Designing an antibody against a GIY-YIG nuclease family protein

The target was a GIY-YIG nuclease family protein, or possibly one domain of it, from a Dehalococcoidia bacterium.

Target sequence: MANVRGTYALLLILEKETAITVGKLANCSFPPGHYLYVGSALGGLPSRLRRHLRGGKRLHWHIDYLRQEAKVVEVWYLVSDERVECRWYQAAAAMPQAQVLLTGFGSTGCGCHSHLLYFASTPTFEAFRRQLGEKGLDLRKMSPGGQRSWPRPEQTA

Its binding site combined an arginine-rich helix and loop with a hydrophobic patch and residues near both ends of the chain. The binder was an antibody Fv, made of heavy chain (HC) and light chain (LC) variable domains.

Starting design: VH: QVQLVQSGAEVKKPGASVKVSCKASGYSFTFLEIHWVRQAPGQGLEWMGWILFFFGFANYTQMFQGRVTMTRDTSISTAYMEVSRLRSDDTAVYYCAREEDLQSDEFLFEVWGKGTTVTVSS VL: QSALTQPPSASGSPGQSVTISCTGTSSDTGYYNYFSWYQQHPGKAPKLMIYEVSKRPSGVPDRFSGSKSGNTASLTVSGLQAEDEADYYCSSNLDDDDAVFGGGTKLTVL

A model of the two together, with the target as the first chain:
């Protein structure tokens, strides 16, 4: 049951203004630019990230509707058992030019206003790590062109 | 044109490594996911793991951790699977496979390569 | 030992129906929400026949059908033909990160 657990952020780019119906939450126009989505993977980080990064999936979460139109260009993540996605949202919201376009996005079950932030200019991994302070020291980045794999926790057969 | 074209048969000695290639055609790299499945002679199918092409993000079954590496070269649309420290019981046909048009949360193997036979003998 | 158990063999005469079972051995029924089935002729790659318990990909004849009850999936081949003689594998997810295949069933057409 226990896999590598953690907290992650998806950096997405939307190339043109797009009207999107986000499940039952909203129907609104999304401006072009960058979007940062914060999530937790307490059930398993590899499987959660696979689900976000693969195509052809069923629509279940709010982020799934945005993912149909926007491309994930980077993933920021931290391996940890600690539930910290709201802290991550607050850190991202403190970054320059962060805006909340849609309250309630992906924030079911927590006290955050939203887990999605819009940026007209590219938010950077370094700026986000700075906002996390000492808790950001182990923050990792996954970009296209790299190679990443995860050891299984139960490798002690 | 939906095809997975695999490299040819290999004969190896115990302790060596083998690298099998799987060229995908007609796909967008953003969502391409390649699975590897092997089949020893007279035995059933055994899933080994997957790689997401765009990020090079891979995951392997417990049995293959530490011996298997799945990689890709996006410039030639080719996935690779390498097994190191080969043993005689690694003798098998190695398939690459992917989903094509179906929308499911399952791992589905809709398109298969023809397989690459790897024989490990002294 | 696979987490999915299939009988090692099954047989039927042309025109009859044959059912092949696939039972999940984990007590966690959440692992076995969906099953898929693959047909494999000797020397060939497997072919997907059934997904999401009962759905057929394009090009699979409707004499192949699937169902499940609890942790047991069933593949039924009706109107049995000589070319249906093959190995059949079920598959499901063991958890979010792993696929698993059953041990396979050799179907013989008598």

Numbering runs sequentially along each chain rather than by an antibody scheme, and residues without an HC or LC label belong to the target. All structures and binding effects here were computed, not measured.

Trial 1. The first substitution was F to K at HC position 55, in CDR-H2, where the phenylalanine lay against target L53, V72, V73, M142, S143 and P144. For this variant, binding at the interface was predicted to be far worse than for the starting design. No reliable pose emerged, but a charged lysine probably suited this largely hydrophobic patch poorly.

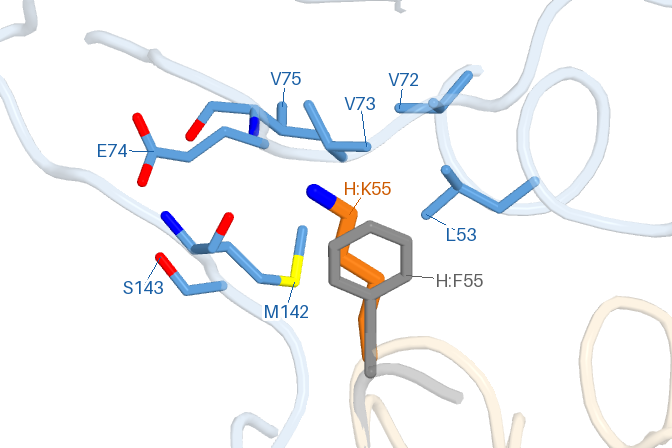
HC F to K at position 55, laid onto the earlier pose, with the old side chain gray, the new one orange and target residues, including L53, V72 and M142, blue. In every panel, a dashed line is a polar contact in that particular model; a bond that most other predictions lack is treated as absent in the text.

Trial 2. F to Y at HC position 55 added a hydroxyl to the ring that touched that same patch. Against the current lead, still the starting design, this was predicted to leave a far poorer binder. The complex could not be modelled with confidence. One possible reason was the cost of burying a hydroxyl without a hydrogen-bond partner.

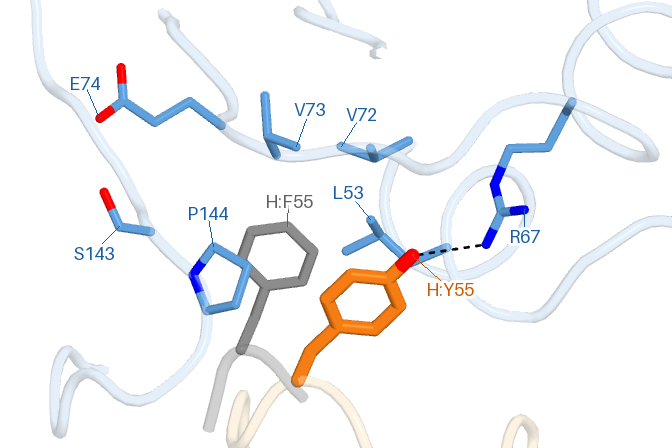
HC F to Y at position 55, with target L53, V72 and P144.

Trial 3. F to T at HC position 31, in CDR-H1, replaced a ring resting on target R54, G55 and R67. Relative to the current lead, predicted binding deteriorated sharply. There was no trustworthy structure to inspect, though threonine probably could not supply the broad face that an aromatic ring offers to arginine side chains.

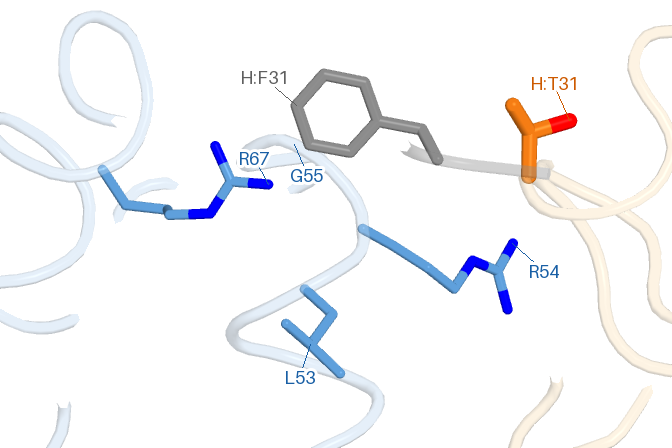
HC F to T at position 31, with target R54, G55 and R67.

Trial 4. L to Q at HC position 52 changed a CDR-H2 residue that contacted target R50 and L53. The variant's predicted affinity sank far below that of the current lead. Its placement was uncertain, but a polar amide was probably a poor match for L53 and the hydrocarbon stem of R50.

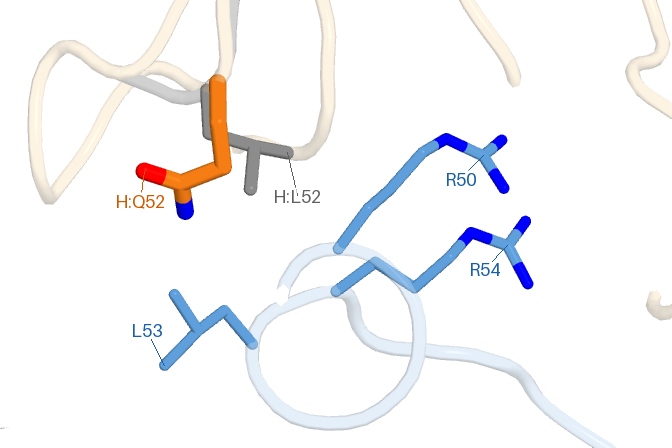
HC L to Q at position 52, laid onto the earlier pose, with target R50, L53 and R54.

Trial 5. W to D at HC position 50, in CDR-H2, put an acid where tryptophan had leaned on target R50. With this substitution, the binder was predicted to hold the target less firmly. No dependable pose was found. Aspartate can pair with arginine, but any such attraction apparently failed to make up for the large ring.

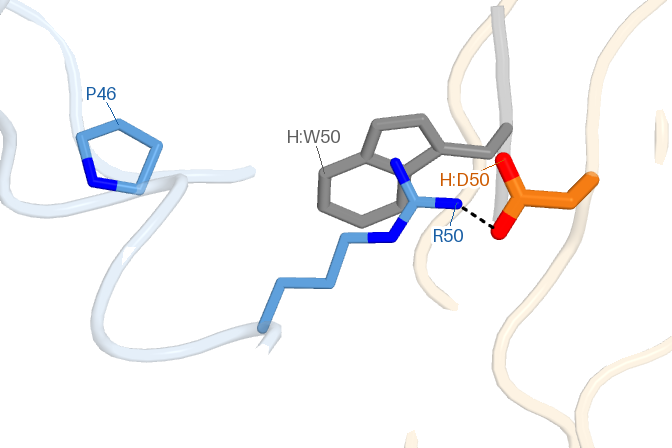
HC W to D at position 50, with target P46 and R50.

Trial 6. Two substitutions came together: F to I at HC position 57, in CDR-H2, and F to D at HC position 107, in CDR-H3. The first ring had touched target P46, L49, M142 and W150, and the second R50. This form was predicted to grip the target more tightly and became the current lead. HC I57 kept L49, M142 and W150, while HC D107 formed salt bridges with R50 and R54. Elsewhere, contacts with M1, A2 and V75 appeared and two hydrogen bonds were lost. Pairing an acid with both arginines plausibly helped, although neither substitution was tested alone.

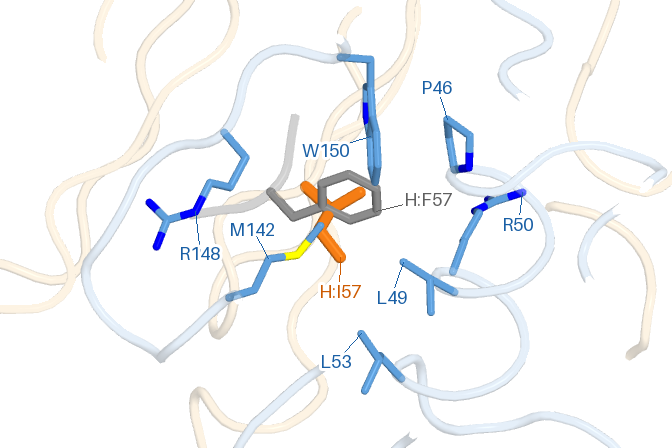
HC F to I at position 57, with target P46, L49, M142 and W150.

Trial 7. E to D at HC position 33, in CDR-H1, accompanied D to T at LC position 96, in CDR-L3. The glutamate had formed salt bridges with target R50 and R54, and the aspartate's backbone had hydrogen-bonded to R50. For this variant, the modelled interface bound far worse, with no convincing pose. The shorter HC acid may have fallen short of the arginines, or the lost LC charge may have mattered.

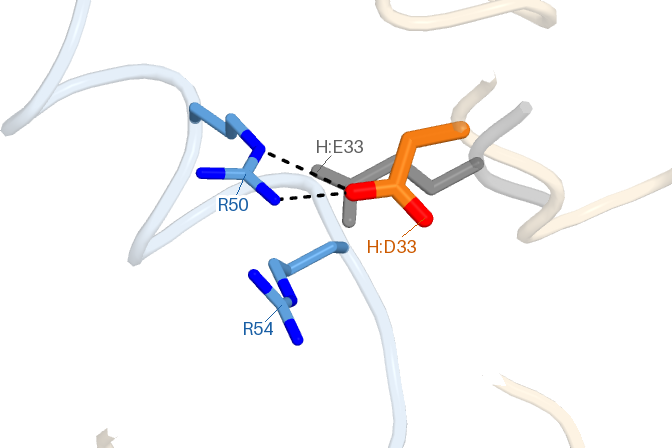
HC E to D at position 33, with target R50 and R54.

Trial 8. G to N at HC position 56 added a side chain to a CDR-H2 residue that only grazed target R148. Compared with the current lead, the result was predicted to be a poorer binder. The asparagine rested against R148 and hydrogen-bonded to the backbones of Q147 and R148, while HC F54 lost contact with P144. Glycine may have allowed a loop shape worth more than the added bonds.

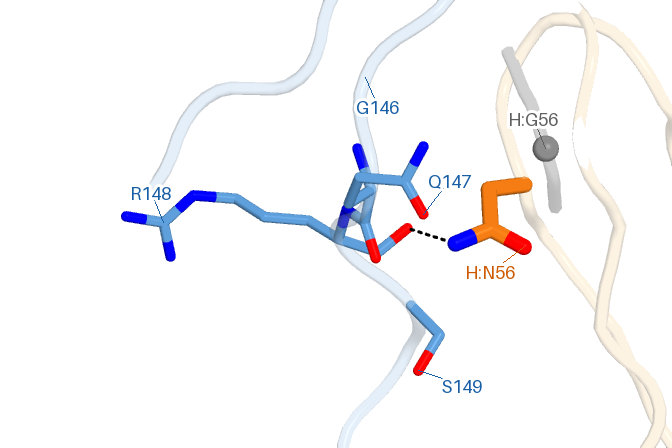
HC G to N at position 56, with target G146, Q147 and R148.

Trial 9. E to R at LC position 52, in CDR-L2, reversed the charge of a residue salt-bridged to target R58. Computed binding deteriorated greatly relative to the current lead. The new arginine found no stable partner, and the binder shifted, gaining a salt bridge from LC D96 to R51 but losing HC contacts with M1, V75 and P144. Repulsion from R58 was a likely cause.

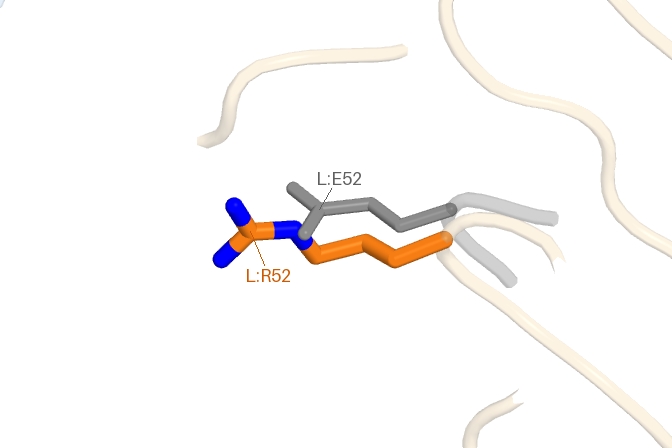
LC E to R at position 52, with the old binder laid onto the new pose and no target residue near enough to draw.

Trial 10. S to I at HC position 104 altered a CDR-H3 residue whose backbone hydrogen-bonded to target G56 and K57. The variant's expected affinity fell below that of the current lead. Isoleucine merely brushed G56, K57 and R58, both bonds disappeared, and LC D97 lost a salt bridge to R50. The branched side chain probably kept the backbone from settling against the target loop.

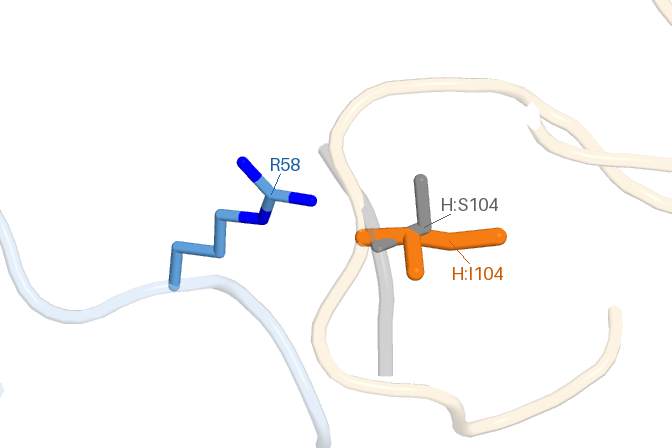
HC S to I at position 104, with target R58.

Trial 11. F to K at HC position 54 was combined with F to Y at HC position 55. The first ring had contacted target K71 and P144, and the second L53, V72 through V75 and M142 through P144. With both, the binder was predicted to hold the target far less firmly, and its pose was unresolved. The tyrosine had been very costly alone, so this said little about the lysine.

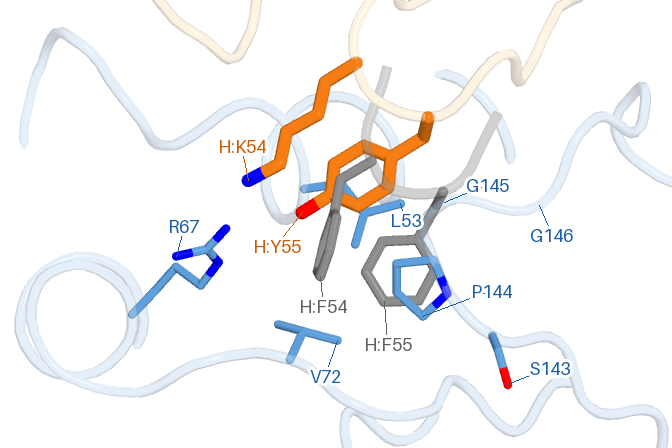
HC F to K at position 54 and F to Y at position 55, with target L53, V72 and P144.

Trial 12. In CDR-H3, E to D at HC position 99 came with D to N at HC position 101. The glutamate had paired with target R54 and K57, whereas the aspartate had no consistent contact. This form was predicted to grip less tightly than the current lead. HC D99 kept only the R54 salt bridge, the backbone of HC N101 bonded to R54, and the pose moved. Losing the reach to K57 may have contributed, though the two effects could not be separated.

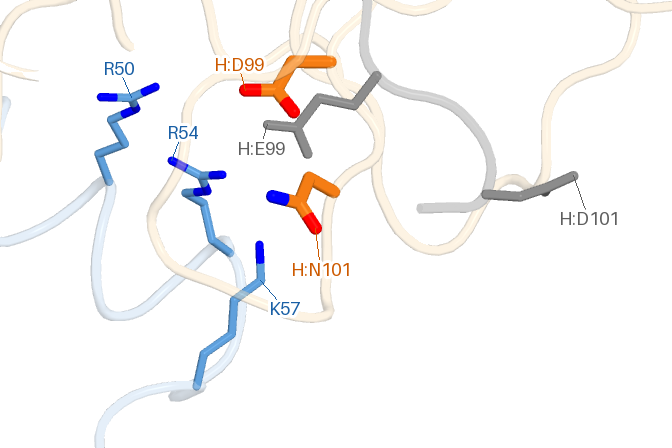
HC E to D at position 99 and D to N at position 101, with the old binder laid onto the new pose beside target R50, R54 and K57.

Trial 13. F to Q at HC position 54 replaced the CDR-H2 ring lying on target K71 and P144. For this variant, the interface was predicted to bind better, and it became the current lead. Glutamine hydrogen-bonded to the backbone of V72, and HC F55 and HC R72 gained bonds to the backbone of P144, although HC E99 lost its R54 salt bridge. A flexible polar residue seemed to suit this edge of the patch, where target backbone was accessible.

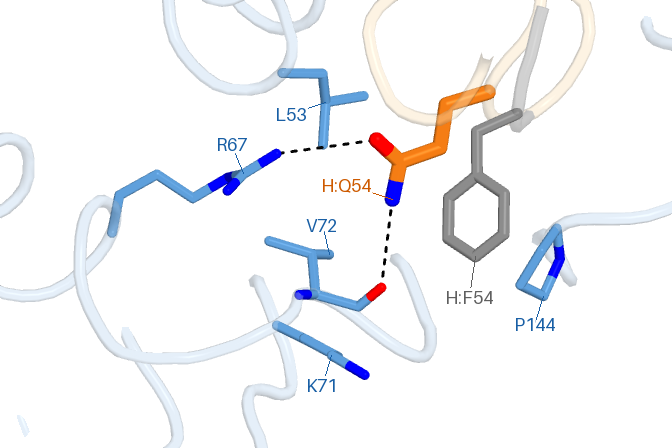
HC F to Q at position 54, with target K71, V72 and P144.

Trial 14. N to Y at HC position 59, in CDR-H2, was paired with D to E at LC position 97, in CDR-L3. The asparagine had touched target M1 and P46 and hydrogen-bonded to the backbone of A2, while the aspartate had bonded to S47. Predicted affinity dropped far below that of the current lead. Tyrosine kept only P46, glutamate touched S47 without bonding, and HC I57 lost P46 and L49. Either larger residue may have disturbed the fit, despite new bonds elsewhere to R54 and R148.

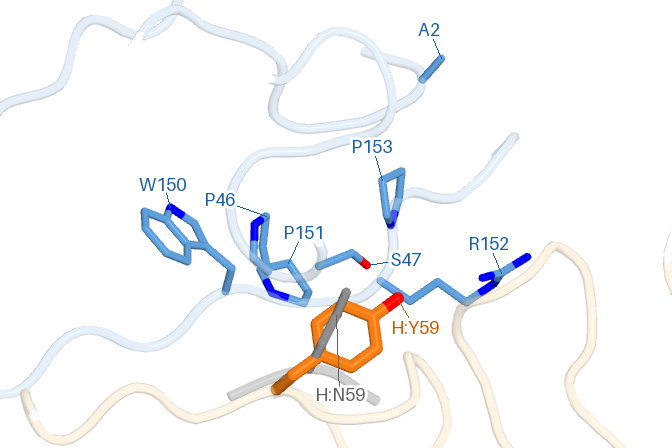
HC N to Y at position 59, with target A2, P46 and S47.

Trial 15. F to W at HC position 55 enlarged the ring on the patch around target L53, V72 and M142. With tryptophan, the binder was predicted to hold the target more firmly, and it became the current lead. The ring kept all its packing partners except V73, and its backbone bonded to R148 instead of P144. HC Q54 traded its V72 bond for contact with P144 and a backbone bond to G145. The broader ring probably covered the patch better, suggesting that tyrosine's problem had been its hydroxyl rather than its size.

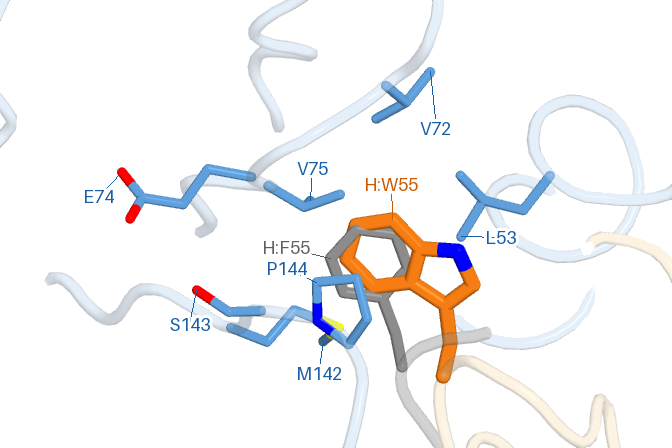
HC F to W at position 55, with target L53, V72, V75 and M142.

Trial 16. L to A at HC position 52 came with G to D at HC position 56. The leucine had sat against target L53 and R54, and the glycine had lightly touched R148. This form was predicted to grip far less tightly than the current lead and gave no reliable pose. Lost hydrophobic contact, a constrained loop or both could have been responsible, in line with trials 4 and 8.

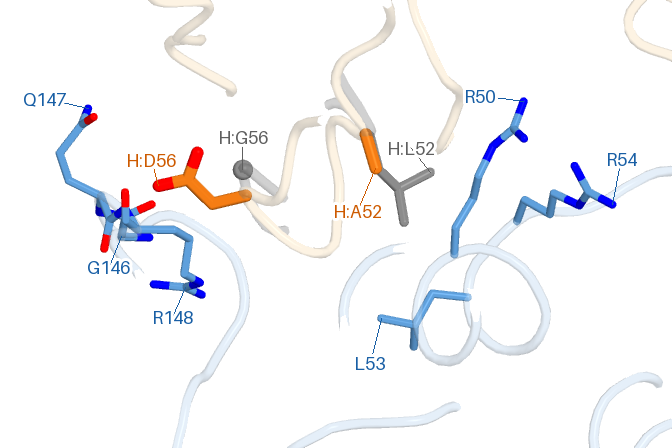
HC L to A at position 52 and G to D at position 56, laid onto the earlier pose, with target L53, R54 and R148.

The best design came from trial 15 and was predicted to bind far better than the start. It carried four HC substitutions: F to Q at position 54, F to W at position 55, F to I at position 57 and F to D at position 107.

Final design: VH: QVQLVQSGAEVKKPGASVKVSCKASGYSFTFLEIHWVRQAPGQGLEWMGWILFQWGIANYTQMFQGRVTMTRDTSISTAYMEVSRLRSDDTAVYYCAREEDLQSDEDLFEVWGKGTTVTVSS VL: QSALTQPPSASGSPGQSVTISCTGTSSDTGYYNYFSWYQQHPGKAPKLMIYEVSKRPSGVPDRFSGSKSGNTASLTVSGLQAEDEADYYCSSNLDDDDAVFGGGTKLTVL

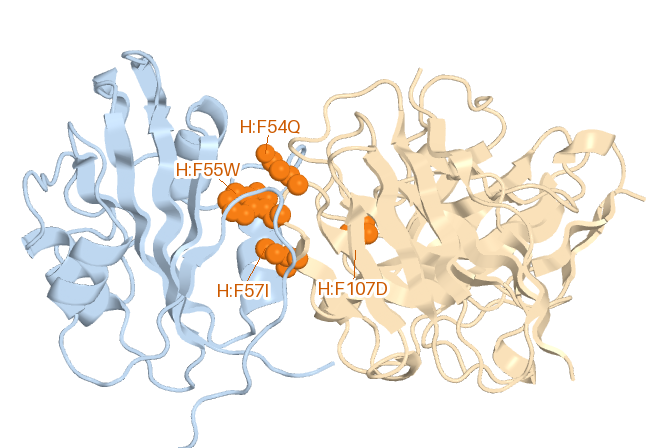
The final complex, with the target pale blue, the binder pale orange and side chains that differ from the start as orange spheres.

For this target, the predictions favored a hydrophobic CDR-H2 core: tryptophan at HC 55 on the patch around L53 and M142, supported by leucine at HC 52 and isoleucine at HC 57. Beside it, they preferred glutamine at HC 54 and glycine at HC 56. Aromatic rings at HC 31 and HC 50 lay against target arginines.

Around that core, they favored acids facing the target's positive charges: HC E33 at R50, HC D107 at R50 and R54, HC E99 at K57 and LC E52 at R58. Of these, only LC 52 was tested alone.

The predictions argued against lysine or tyrosine at HC 55, polar replacements at HC 31, 50 or 52, a bulky branched residue at HC 104 and a positive charge at LC 52. Less certainly, since the substitutions came in pairs, they also disfavored shortening the acids at HC 33 and HC 99 or enlarging the small polar residues at HC 59 and LC 97.